Designing a nanobody against an HTH-10 family transcription regulator

The target is an HTH-10 family transcription regulator from Halobacteriales.

Target sequence: MRYVKVSLVPEDGEIDPTGGTVAASPDHNYEAILHTNRLNDGTAVYLLKISGGPDGLDELFEASDNVLSYDISTLRDGVQAYLHTEPTDVGQALHDLTQRHELVIDMPIEYGPNGGISVASIGGEETVKEAIDDIPENLRVELERLSDYDPELQELSAMLTDRQREILDTAAELGYYQVPREATHQDIADHLGLSTTTVGEHLRKIEARMLSEIAG

Starting nanobody, numbered sequentially rather than by an antibody scheme: EVQLQASGGGLVQAGGSLRLSCAASGRIRIIIAMAWFRQAPGKEREFVTAIIMVDGRTSYTDSVKGRFTISRDNAKNTVYLEMNSLKPEDTAVYYCATHLGLPVDVPEGLEDYDYWGQGTQVTVSS

This is the structural model for those sequences.
């Protein structure tokens, strides 16, 4: 079994369950798809995390021809929105992929800065390769992560924030954890646009969090 | 349907340096690993080095460790081979190759690679 994480980046616009209405707003951005299901009638439901507060979201959802119904909940750091929508071309293609291929999607699906999404999946090597080939050609596919699926490693990784995982992954890629070491804090700092002090502090926190679970 | 364009070969004196490049093109969504192999006259094609494109992990045959460096440019689906401290024993046709599976370890076998370039001649004079 493989664990594979890919970025799906549209050539134009943003992947948007509302059919473009939220993506066109300067005041709100998608952060994540927490859950999604396709219904028997071909419509879809989404549980979304959105930045920018609740003001104006009612108007955006009501203006969308794609939104059939919605509910908005205010959080401390943003909004959680329930949407029932007509299918979008991208949404339908992605739901079709999960039905045609024996994959488990590791939710949530996170939005990136370019209007794309980051999707992690678990499946056999051939199945994952076939699914990647079936991704619509108007989405650029970039591989973010490839490993054997290991439930215990996934539990450890889940203890880290997204920032901590990015820093750890960069350190590993550059060879910081090799023996002998092939990278320094400076190399990591240069790659991430951080100071060496900041890199050292983050790595110490990451190590403390992960190693305290292993140490008896 | 992957095409590999290798370049950078030539004639060099022992102790010199060369840089090879290999660009992949064609109908591919993702290339997972790229490698360099070489074949000296009268010998079988042998593994030189490979790189996993997503994370940069590498493998090198013992005779080139410390002298050769493979690197990647994912935006161009391209790998480079920096060859330093060249020896007459390095004289060979150098082939680049791609692996389109999802390996978790760096593949080193001839049978692991799906597509091959035409090769570029490297000649090291003594």

All structures and binding outcomes here are computed predictions, not measurements.

The first trial makes the substitution L100->D in the binder's CDR3, where the leucine only grazes target K129. For this binder, L100->D is predicted to help binding, and it is carried forward. The aspartate forms a salt bridge with K129. Pairing opposite charges may contribute to the gain, but a substitution also removes a side chain, and this comparison cannot separate the two effects.

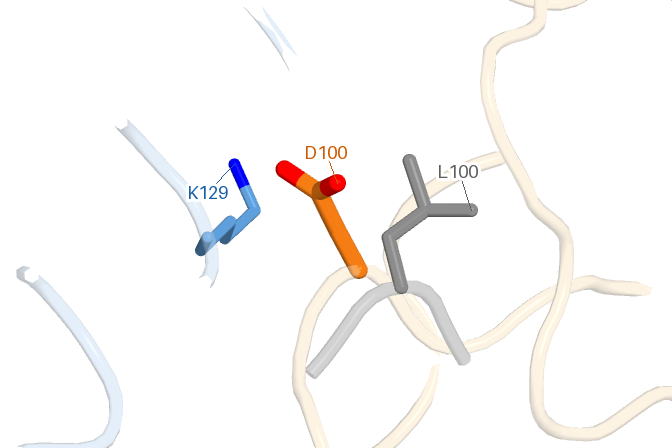
L100->D beside target K129, with the old side chain in gray, the new one in orange and the target residue in blue. Throughout, dashed lines are the polar contacts of just the one model drawn; the text counts only contacts that most of the models share.

The second trial, D100->G, removes the binder side chain that pairs with target K129. It renders the binder neither more nor less potent in predicted binding, and D100 stays. Glycine hardly reaches the lysine, so the salt bridge appears dispensable. The earlier gain may owe something to the loss of leucine.

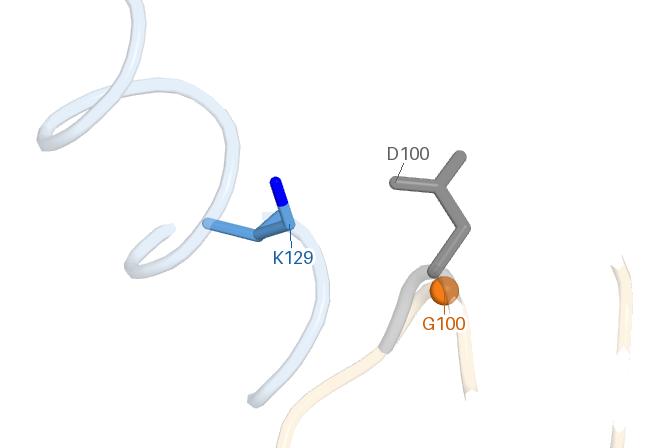
D100->G, shown with target K129.

The third trial makes D112->E in CDR3, at a binder residue with no stable contact with the target. Under this substitution, computed binding is unaffected, and D112 is retained. Glutamate finds no steady partner either, which probably explains why lengthening the acidic side chain matters little.

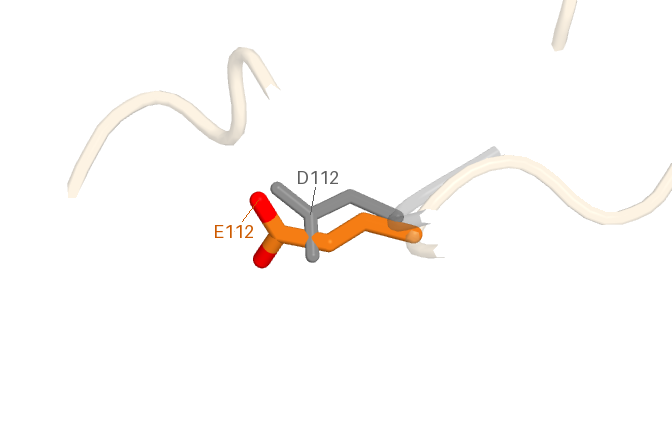
D112->E, with no target residue near enough to be drawn.

The fourth trial moves to CDR1 with R27->N, replacing a binder arginine that brushes target E137. Predicted binding is level with the best design so far, which keeps R27. Asparagine makes no lasting contact, suggesting that the arginine contributes little despite the opposite charge nearby.

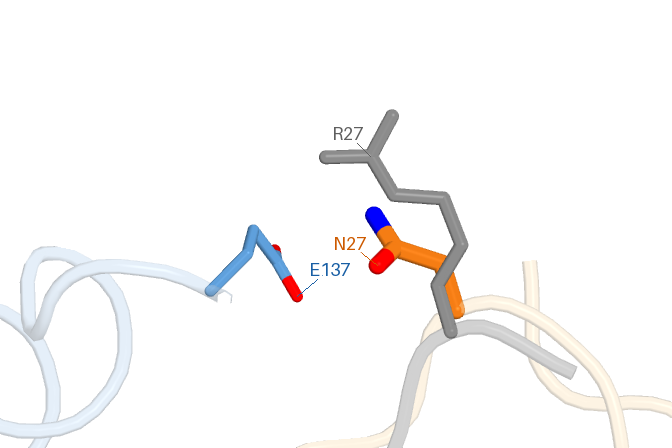
R27->N, shown with target E137.

The fifth trial is L102->Y in CDR3. This binder leucine lies against target E125, V128 and L146, while its backbone hydrogen-bonds to target R2 and E125. In the tyrosine variant, the modelled interaction is preserved at about the same strength, and L102 stays. The tyrosine keeps those contacts and also reaches target K129 and I132. Elsewhere, binder R29 gains contact with target I132, and binder I32 loses contact with target L143. The site seems to have room for a ring, but touching more residues does not in itself improve a design.

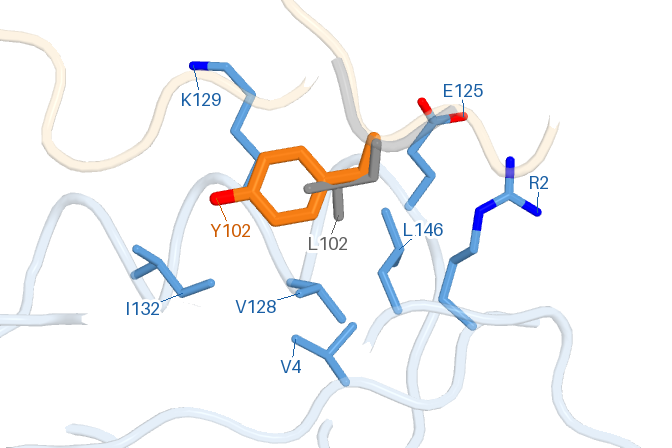
L102->Y among target R2, V4, E125, V128, K129, I132 and L146.

The sixth trial, P103->S, replaces a CDR3 proline in faint contact with target E125 and L146. Binding after the substitution is predicted to be stronger, and S103 joins D100 in the best design so far. Serine only skims target R2, E125 and L146, and binder I32 loses its packing against target L143, so the contacts do not explain the gain. One possibility is that the loop settles more easily without proline's constraint on the backbone.

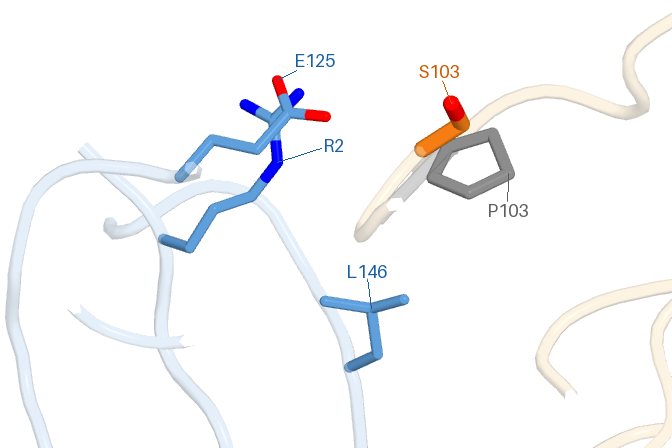
P103->S near target R2, E125 and L146.

The seventh trial makes V104->Q in CDR3, where the binder's valine rests against target R2, S147 and D148. For this binder, the substitution is expected to hinder binding, and it is dropped. Glutamine hydrogen-bonds to R2 but gives up the valine's packing. Binder R29 also loses a hydrogen bond to the backbone of target P136, and binder I30 loses its packing with target V141. The new polar contact apparently cannot repay these losses.

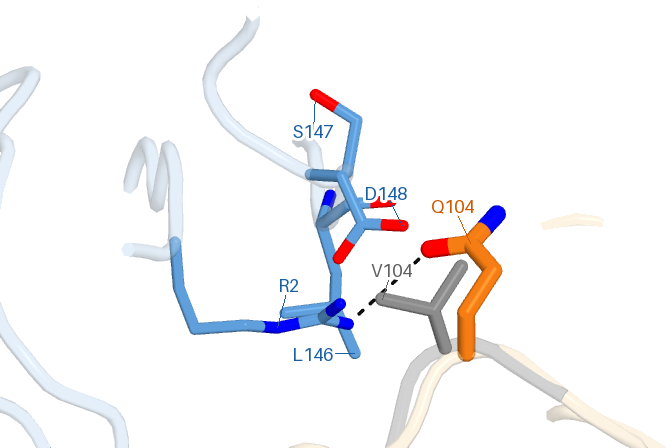
V104->Q with target R2, L146, S147 and D148.

The eighth trial, V104->Y, starts from the same binder valine against target R2, S147 and D148. It renders the binder less potent in predicted binding, so V104 remains. Tyrosine packs against S147 and D148 but not R2. The backbone of binder S103 gains a hydrogen bond to target E125, while binder R29 loses its bond to target P136. A compact nonpolar side chain probably fits here better than a long or bulky one.

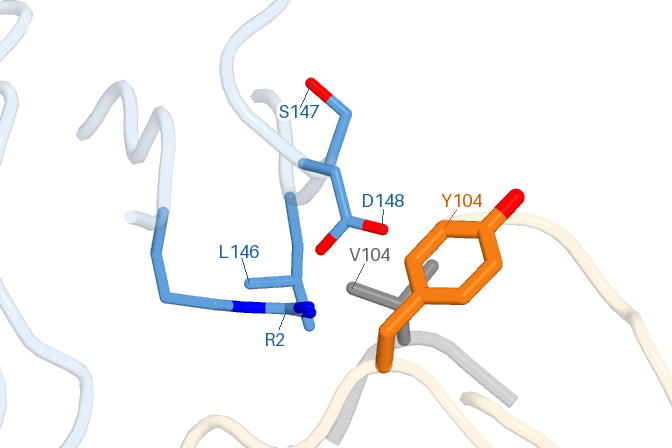
V104->Y with target R2, L146, S147 and D148.

The ninth trial turns to CDR2 with I52->R, at a binder isoleucine that has no steady contact with the target. Under this substitution, computed binding is better, and R52 is carried forward. The arginine hydrogen-bonds to the backbone of L146, in a target strand. Its length likely lets it reach a backbone carbonyl, to which isoleucine's side chain could not donate a hydrogen bond.

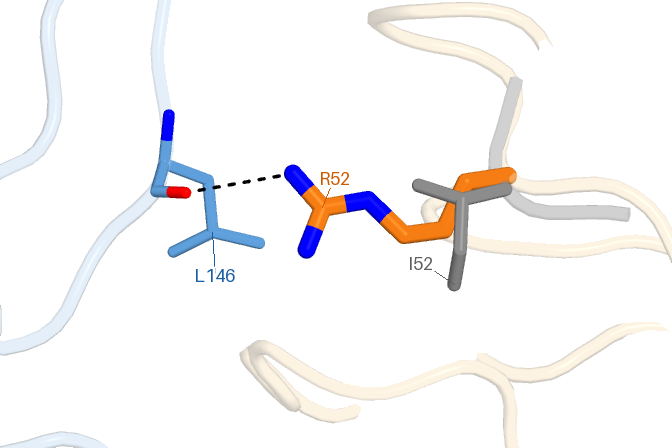
I52->R beside target L146.

The tenth trial, D100->L, restores the binder's original leucine. In the best design so far, which now includes S103 and R52, the aspartate only grazes target K129. Predicted binding is flat against that design, and D100 stays. Leucine also just brushes K129, while binder V104 gains packing against target L146. The early advantage of aspartate over leucine thus seems to depend on the surrounding sequence.

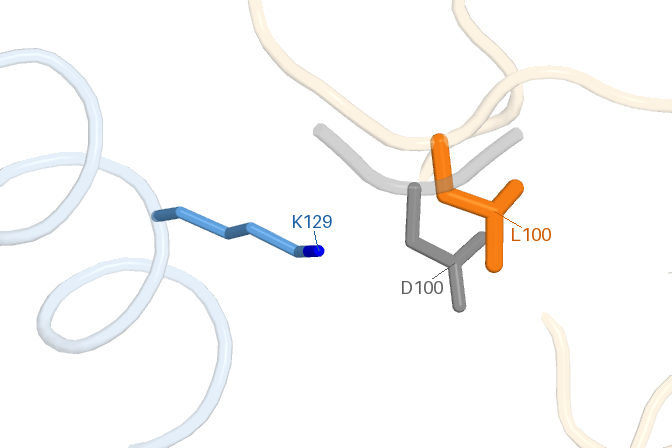
D100->L, shown with target K129.

The eleventh trial makes L110->I in CDR3, where the binder's leucine has no regular partner on the target. In this variant, the modelled interaction holds at about the same strength, and L110 is kept. Isoleucine finds no partner either, so the change in branching presumably goes unfelt at the interface.

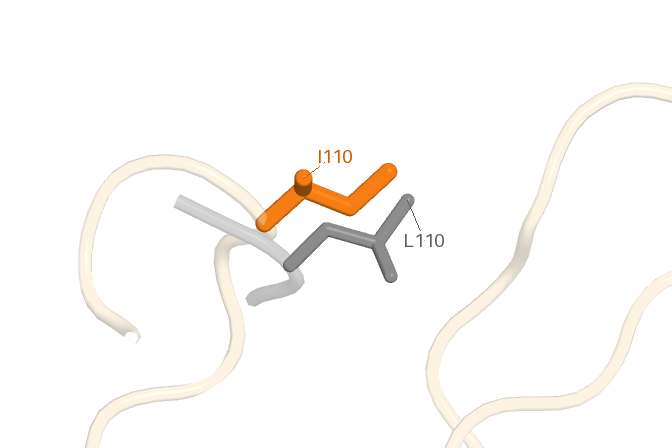
L110->I, with no target residue close enough to be shown.

The twelfth trial is R29->Y in CDR1. The binder's arginine hydrogen-bonds to the backbone of target I135 and L139 and lies against I135. Binding after the substitution is predicted to be weaker, and R29 stays. Tyrosine loses these interactions and makes only glancing contact with target E137 and V141. A rigid ring probably cannot stand in for a flexible chain whose tip donates hydrogen bonds to backbone carbonyls.

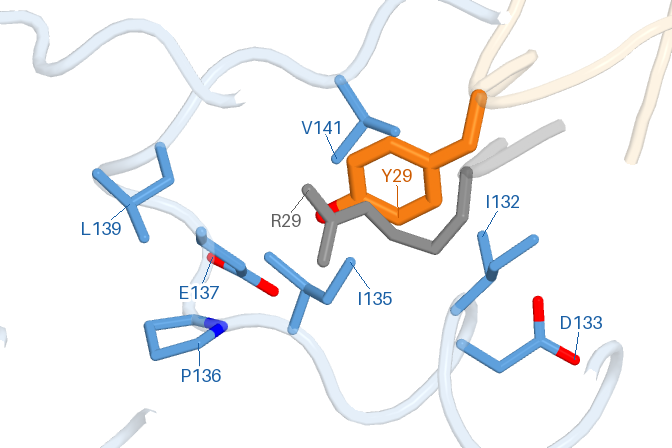
R29->Y among target I132, D133, I135, P136, E137, L139 and V141.

The thirteenth trial, V104->N, returns to the binder valine nestled against target R2, S147 and D148. For this binder, the substitution is predicted to hinder binding, and it is not adopted. Asparagine hydrogen-bonds to D148 and packs against it, but the packing with R2 and S147 is gone. Glutamine, tyrosine and asparagine all lose the packing against R2, which suggests that valine's fit matters more than an added hydrogen bond.

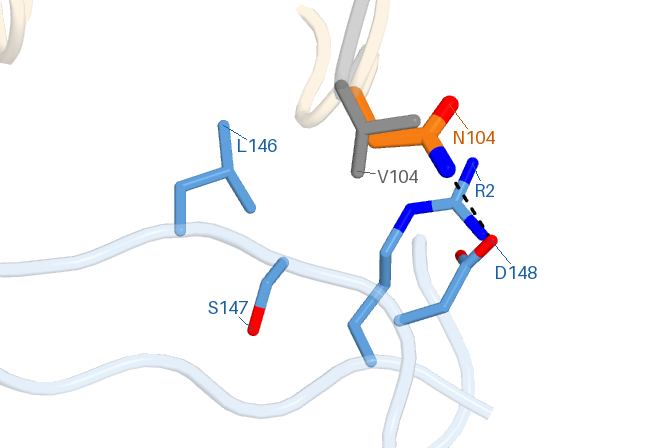
V104->N with target R2, L146, S147 and D148.

The fourteenth trial makes R29->W, replacing the binder arginine that bonds to the backbone of target I135 and L139. It renders the binder far less potent in predicted binding, and R29 is retained. Tryptophan is left with only a slight touch on target V141. As with tyrosine, the lost backbone hydrogen bonds are the likely cause, and the larger ring may be harder still to accommodate.

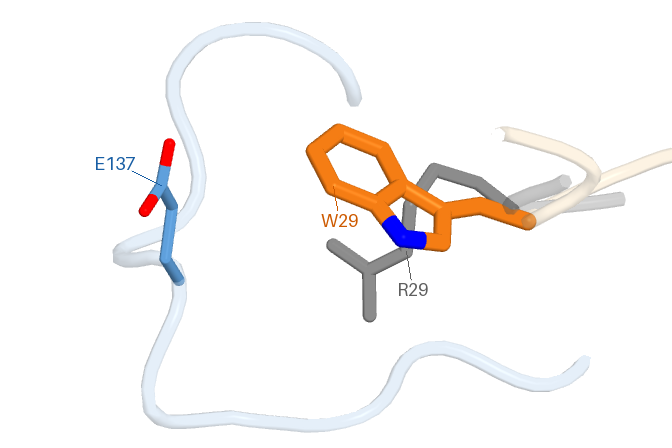
R29->W with target E137, showing the old binder laid onto the new pose.

The best design overall carries L100->D, P103->S and I52->R. It is predicted to bind far better than the starting nanobody, although confidence in its modelled interface is moderate.

Final sequence: EVQLQASGGGLVQAGGSLRLSCAASGRIRIIIAMAWFRQAPGKEREFVTAIRMVDGRTSYTDSVKGRFTISRDNAKNTVYLEMNSLKPEDTAVYYCATHDGLSVDVPEGLEDYDYWGQGTQVTVSS

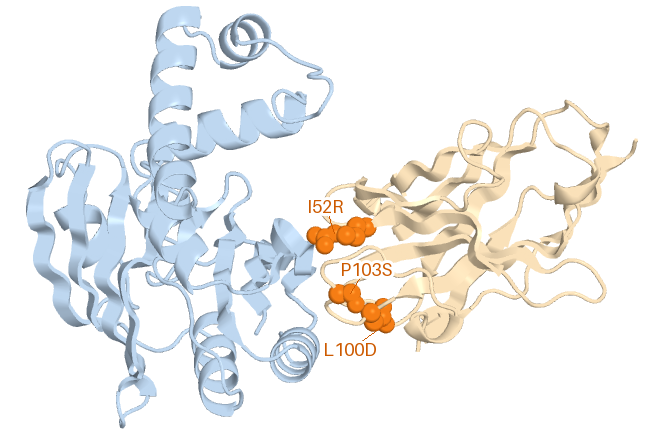
The whole final complex, with the target in pale blue, the binder in pale orange and the side chains that differ from the start as orange spheres.

Against this target, the predictions favor binder arginines that reach the target's backbone: R29 for I135 and L139, and R52 for L146. They also favor a compact nonpolar residue at binder position 104, against target R2, S147 and D148. Binder position 102 accepts leucine or tyrosine against target E125, V128 and L146, with its backbone bonded to target R2 and E125. Binder I30, I32 and V54 add nonpolar packing in the final model, though no trial tests them.

Serine is preferred to proline at binder position 103, for reasons the contacts leave open. Aspartate at binder position 100 helps at first but is not essential, and the substitutions tried at 27, 110 and 112 make little difference. The predictions argue against aromatic rings at binder position 29, and against trading the valine at 104 for a polar or bulky side chain, even one that adds a hydrogen bond.